# Mutating a nanobody against a PqqD family protein

The target is a PqqD family protein from an Omnitrophica bacterium, possibly a single domain of it.

Target: MDKLKIIYARSHDLVEREIEGELIIVPLTSGIGDLEDELFSLNEIGRDVWARIDGKRRVSQIVEELKEIYQVERRKITTDVLGFLAELAKRKLIVEESPCQVT

Starting nanobody: QVQLVESGGGLVQAEGSLRLSCLVSGDGVTLDKIGWYRQAPGKQREFVARIFKDFMKIYADSVRGRFTISKDNSKKTLYLQMGSLQPEDTAVYYCRLEDGEVYWGQGTQVTVSS

Folding the sequences together gives this model.
Amino acid sequence: MDKLKIIYARSHDLVEREIEGELIIVPLTSGIGDLEDELFSLNEIGRDVWARIDGKRRVSQIVEELKEIYQVERRKITTDVLGFLAELAKRKLIVEESPCQVT
Amino acid sequence: QVQLVESGGGLVQAEGSLRLSCLVSGDGVTLDKIGWYRQAPGKQREFVARIFKDFMKIYADSVRGRFTISKDNSKKTLYLQMGSLQPEDTAVYYCRLEDGEVYWGQGTQVTVSS
Repeated sequence: MDKLKIIYARSHDLVEREIEGELIIVPLTSGIGDLEDELFSLNEIGRDVWARIDGKRRVSQIVEELKEIYQVERRKITTDVLGFLAELAKRKLIVEESPCQVT
Repeated sequence: QVQLVESGGGLVQAEGSLRLSCLVSGDGVTLDKIGWYRQAPGKQREFVARIFKDFMKIYADSVRGRFTISKDNSKKTLYLQMGSLQPEDTAVYYCRLEDGEVYWGQGTQVTVSS
């Protein structure tokens, strides 16, 4: 219910490359992405979110850290990050971590 | 009310470049989910590139490294910079906006000759 408490981790089935200041993400398997042959390019803000998808930070922590960096309305940054994470998850570029996943 | 008008198409030699524009009009419209599609004669319309908010650009693999999508929110204009053009890029290029509903432009013809 509370999406701000979710912890995401990046999928292992992709390759990252930095080209001219943008982060390029290429899925390695056809089950990743929108089932089309797609390539993803993240700008500066997208890269900052992506770097924080580490299997440890809650979404709320990601939002708070981005608020420290960017001069964007509190509600707008929260909405944009949630929407962005939802798009990444829909394409299986990130996955939810279970709080009880380890021994 | 919401209108999308593409421009910038034309005839260009192979290995050439072209820049397409899509002017979006309508009150309260945001360019959060906007992109380009194309349709070659006798083929289905296919995805070219899309922007998601100010975070991410998504490209079809077939245009990877050759095309660059961008936008100017203040001018309500979407762009497609096309480089290293090949005859297989010949198509009508359509602007597509998703803002609650889906809107399409009328298209602009791009013809690449060898």

All structures and binding effects here are computed, not measured. Numbering is sequential along each chain and follows no antibody scheme.

The binder engages mainly through CDR2. Its backbone at Y59, K57 and F55 hydrogen-bonds to the target's backbone at L39, S41 and N43, running alongside a strand. Binder F55 and M56 fill a hydrophobic patch around target F84, while binder F52 and K53 meet the helix carrying D80 and E87.

Every mutation is made in the binder, on the best design so far, called the reference.

## K33Y

K33Y produces essentially unaltered predicted binding. In CDR1, the lysine only grazes target E87 and the tyrosine finds no lasting contact, so little is lost or gained. The starting design remains the reference.

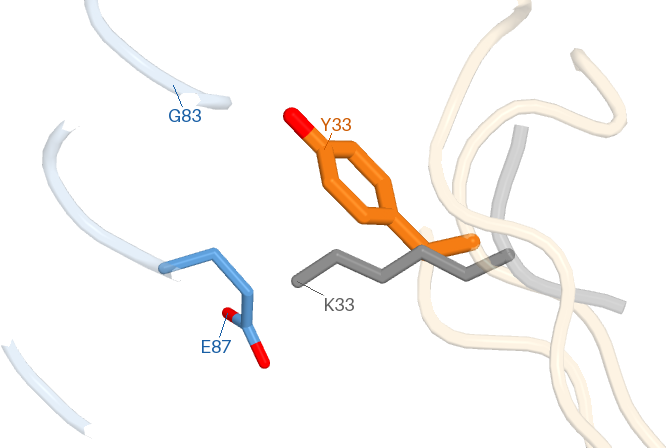
K33Y near target G83 and E87, with the old side chain gray, the new one orange and target residues blue. In every panel, a dashed line is a polar contact in that particular model; only those that persist from model to model count as bonds in the text.

## R50N

With R50N, predicted binding improves. The CDR2 arginine sits close to target R91, positive against positive. Neutral asparagine makes no stable contact, so the gain probably comes from removing repulsion. This design becomes the reference.

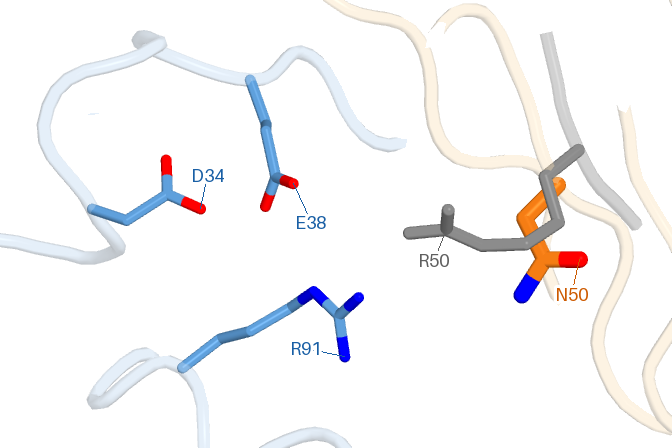
R50N with target D34, E38 and R91.

## Y59W

Y59W has no appreciable effect on modelled binding. Tryptophan keeps the backbone hydrogen bond to target L39 and also leans against L39 and S41, but that extra surface apparently adds little. Y59 stays.

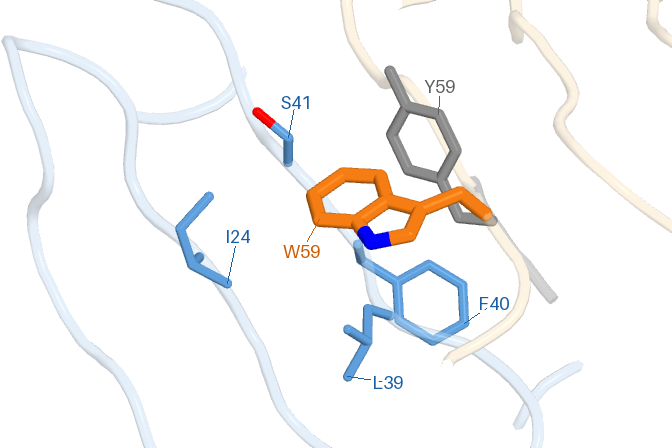
Y59W with target I24, L39, F40 and S41.

## K33S

After K33S, the binder is expected to hold the target about as tightly as the reference does. In this reference, K33 forms a salt bridge with target E87 but also lies near positive K90. Serine gives up both, so attraction and repulsion may cancel. K33 stays.

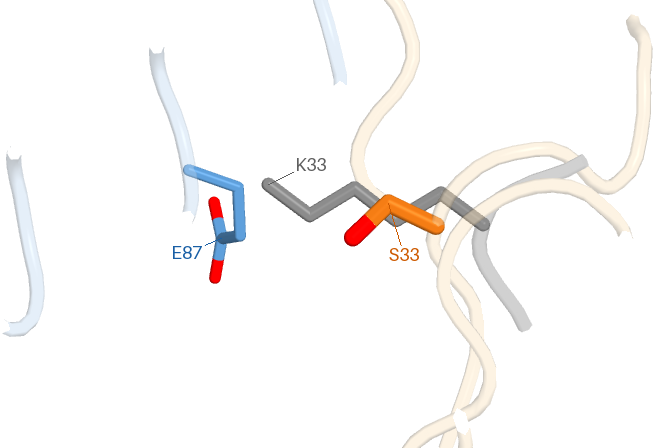
K33S beside target E87.

## I58Q and Y59Q

Predicted affinity falls with I58Q and Y59Q. Binder I58 rests against target E38 and F40. Glutamine still touches F40 and hydrogen-bonds to E38 and R91, while Q59 keeps the backbone bond to L39. New hydrogen bonds need not repay the cost of shedding water, though either mutation could be responsible. Neither is kept.

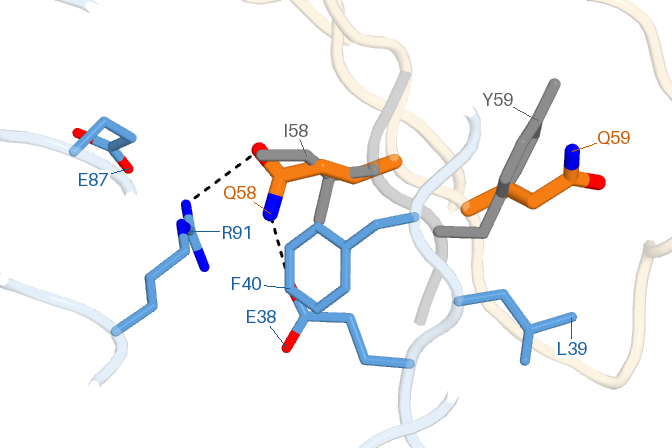
I58Q and Y59Q with target E38, L39, F40, E87 and R91.

## F55I

Modelling F55I suggests enhanced binding. Isoleucine retains the backbone bond to target N43 and the contacts with I45, D80 and F84, but no longer reaches G46 or V81. A compact hydrophobic side chain may fit between these helices more comfortably than a ring. F55I joins the reference.

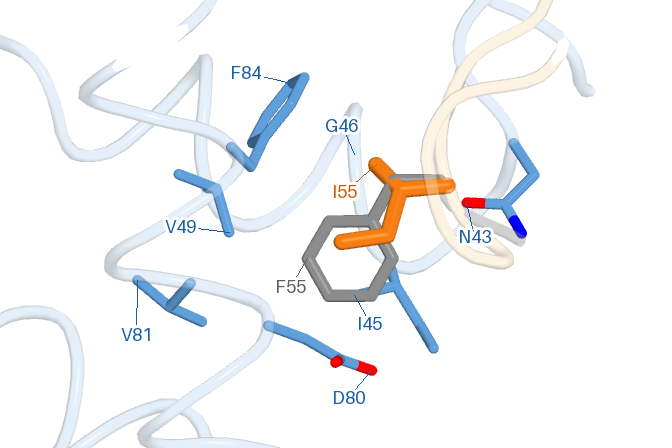
F55I among target N43, I45, G46, V49, D80, V81 and F84.

## K53N and K57T

Together, K53N and K57T produce much weaker predicted binding. N53 still touches target D80 but loses the salt bridge, and T57 no longer makes the backbone bond to S41. The binder shifts, with its F52 leaving target G83 and its D61 moving from D37 toward L39. Either lost anchor could explain the drop, and both lysines stay.

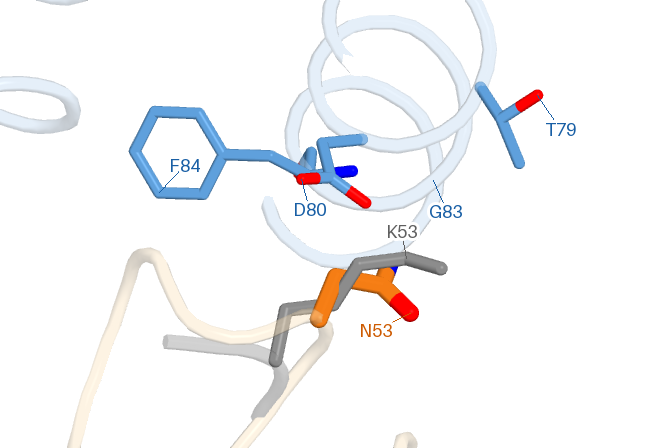
K53N with target T79, D80, G83 and F84.

## K33Y with N50 and I55 in place

When K33Y is made on this reference, modelled binding worsens. The lysine's salt bridge to target E87 gives way to a ring that only brushes E87 and R91. Unlike in the starting design, there is a bridge to lose, which may explain the difference. The reference is unchanged.

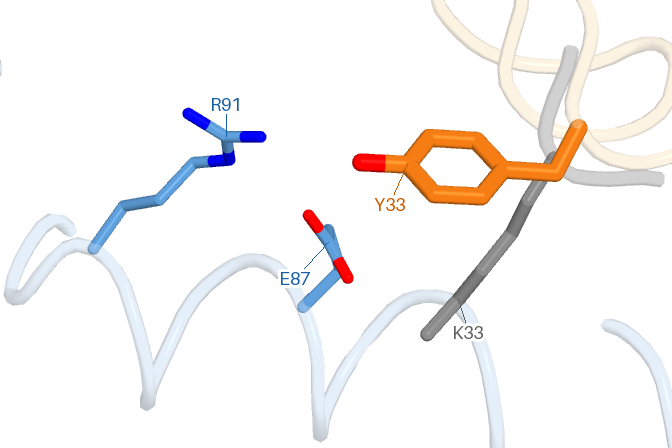
K33Y with target E87 and R91.

## K33Y and F52V

The pair K33Y and F52V greatly improves predicted binding. Binder F52 lies across target G83, F84 and E87, whereas valine touches only E87. Y33 now settles against E87 in place of the salt bridge. Binder K53 also reaches target T79, although binder D54 comes near the like-charged D80.

Since K33Y alone scores a predicted loss on the same reference, F52V makes the difference, perhaps by leaving room for the tyrosine. Valine is not tested alone, so its independent worth is unknown. Both mutations enter the reference.

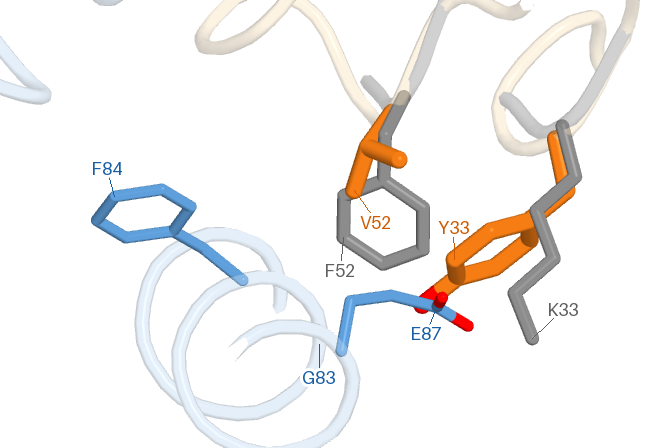
F52V and K33Y with target G83, F84 and E87.

## I55N

After I55N, the binder is expected to hold on far more loosely than the reference. No reliable pose emerges, so new contacts cannot be described. Asparagine is close to isoleucine in size but polar, and probably suits the hydrophobic site by target I45 and F84 poorly. I55 stays.

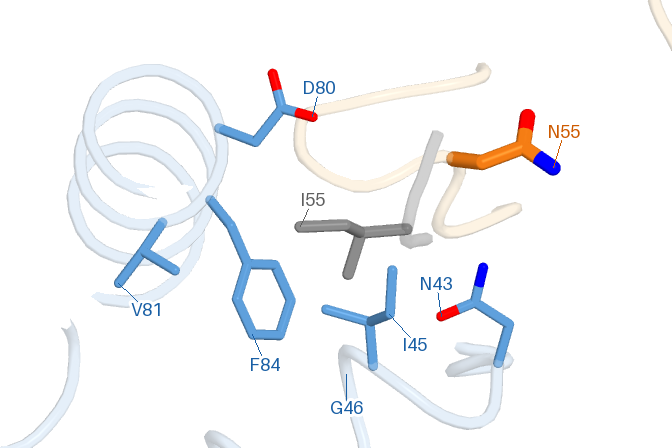
I55N, laid onto the reference's pose, with target N43, I45, G46, D80, V81 and F84.

## I58S

Predicted affinity drops sharply with I58S. Isoleucine here spans target E38, F40 and R91. Serine still touches E38 and F40 and hydrogen-bonds to E38, but falls short of R91. As with glutamine, a polar bond seems a poor substitute for nonpolar bulk. I58 stays.

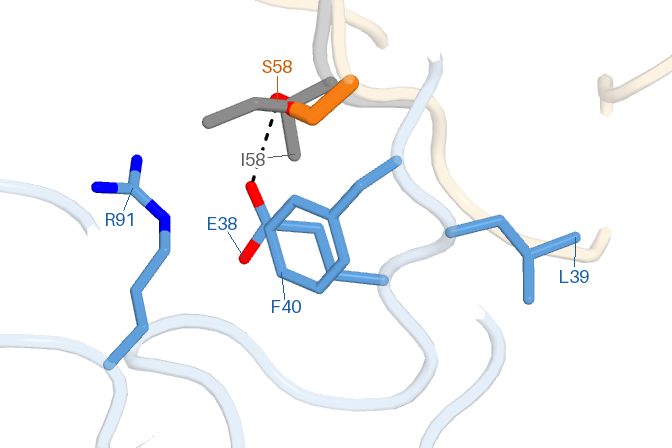
I58S with target E38, L39, F40 and R91.

## I55Y and I58Y

Modelled together, I55Y and I58Y appear to impair binding severely. The binder cannot be placed with confidence. Large rings may crowd the sites the isoleucines occupy, around target F84 and F40 respectively, but their effects cannot be separated. Both are discarded.

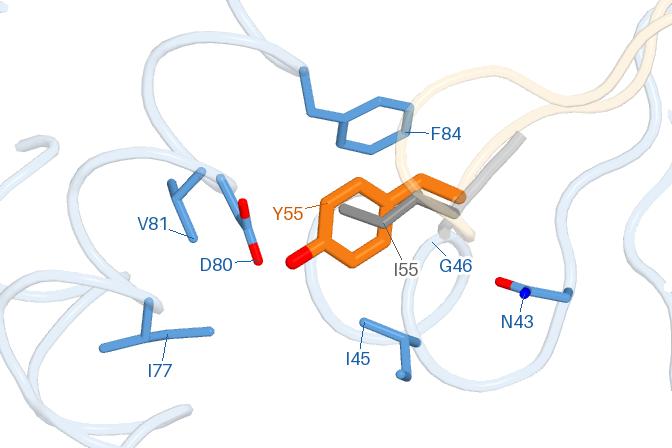
I55Y among target N43, I45, G46, I77, D80, V81 and F84.

## D54N and I58M

D54N with I58M produces much weaker predicted binding. N54 keeps the backbone hydrogen bond to target N43 and escapes repulsion from D80, but loses the salt bridge D54 makes with K76 in this reference. M58 touches target F40 and R91 but not E38. Either loss may matter, and the reference stands.

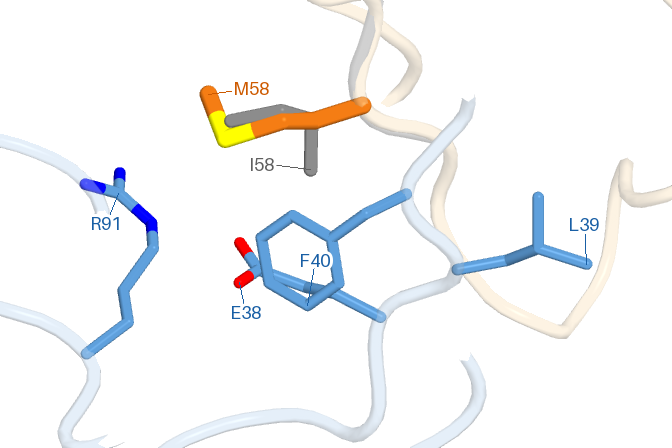
I58M with target E38, L39, F40 and R91.

## I55F

On reverting with I55F, computed binding worsens. The ring regains target G46 and V81, and binder V52 reaches F84. However, binder K53 leaves T79, and binder D54 loses its bridge to K76 along with its repulsion from D80. The larger residue seems to displace its loop neighbours, so I55 stays.

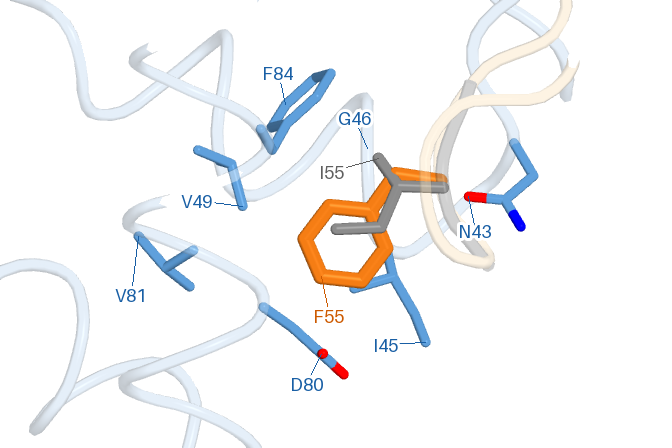
I55F among target N43, I45, G46, V49, D80, V81 and F84.

## Y33E

Y33E greatly weakens predicted binding. A ring resting on target E87 becomes a negative charge beside it, which probably repels. CDR2 contacts change too: binder K53 loses T79 and its salt bridge to D80 and touches G83 instead, while binder M56 reaches E87. Y33 stays.

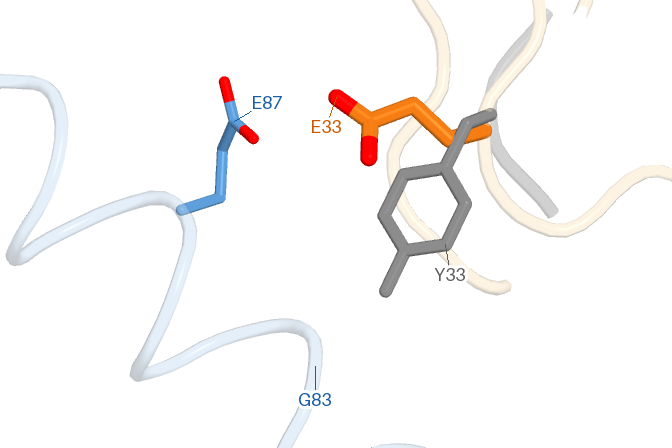
Y33E with target G83 and E87.

## V52S

After V52S, the binder is expected to grip far more loosely than the reference. Valine sits against target E87, which serine scarcely reaches. Shrinking this position therefore has a limit, and some nonpolar bulk seems necessary. V52 stays.

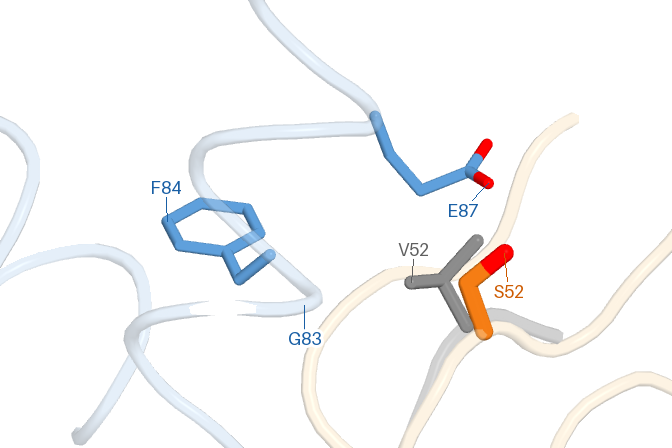
V52S with target G83, F84 and E87.

## Y33V

Predicted affinity is greatly diminished by Y33V. Valine makes only marginal contact with target E87, and binder K53 again loses its bridge to D80. Since valine is uncharged, repulsion cannot be the whole story at this position. The tyrosine's reach probably helps seat the neighbouring loop, and it stays.

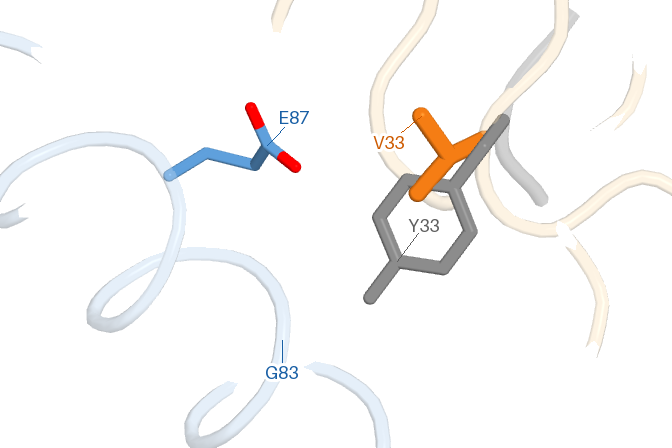
Y33V with target G83 and E87.

## What this target wants from a binder

The best design carries K33Y, R50N, F52V and F55I. It has a confidently modelled interface and is predicted to bind far better than the start.

Final nanobody: QVQLVESGGGLVQAEGSLRLSCLVSGDGVTLDYIGWYRQAPGKQREFVANIVKDIMKIYADSVRGRFTISKDNSKKTLYLQMGSLQPEDTAVYYCRLEDGEVYWGQGTQVTVSS

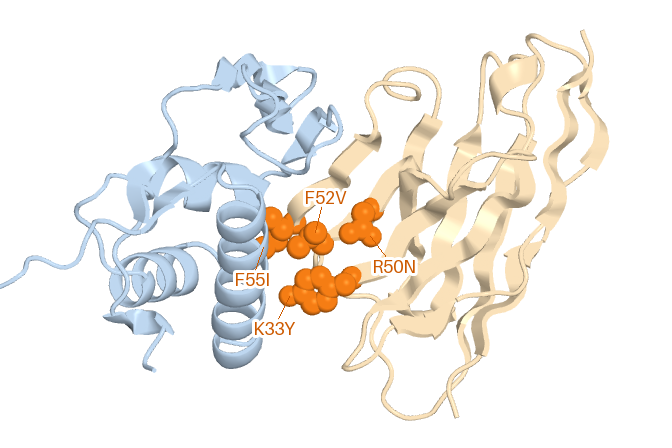
The final complex, with the target pale blue, the binder pale orange and side chains that differ from the start as orange spheres.

The predictions favor a CDR2 that pairs its backbone with target L39, S41 and N43 and offers medium-sized hydrophobic side chains. Isoleucine is preferred at binder 55, against target I45 and F84, and at binder 58, against E38, F40 and R91. Between them, binder M56 covers target F40, L42, F84 and L88, though it is never varied. Position 59 tolerates tryptophan as well as tyrosine.

At target E87, the predictions favor binder Y33 together with V52. They also favor a neutral residue at binder 50, near target R91. The salt bridges from binder K53 to target D80 and from binder D54 to target K76 look worth preserving, although neither residue is mutated alone.

The models argue against small polar residues at binder 52, 55 and 58, an aromatic ring at 55, and an acidic or short side chain at 33 once V52 is present. Throughout, they favor a good fit among neighbouring side chains over simply adding contacts.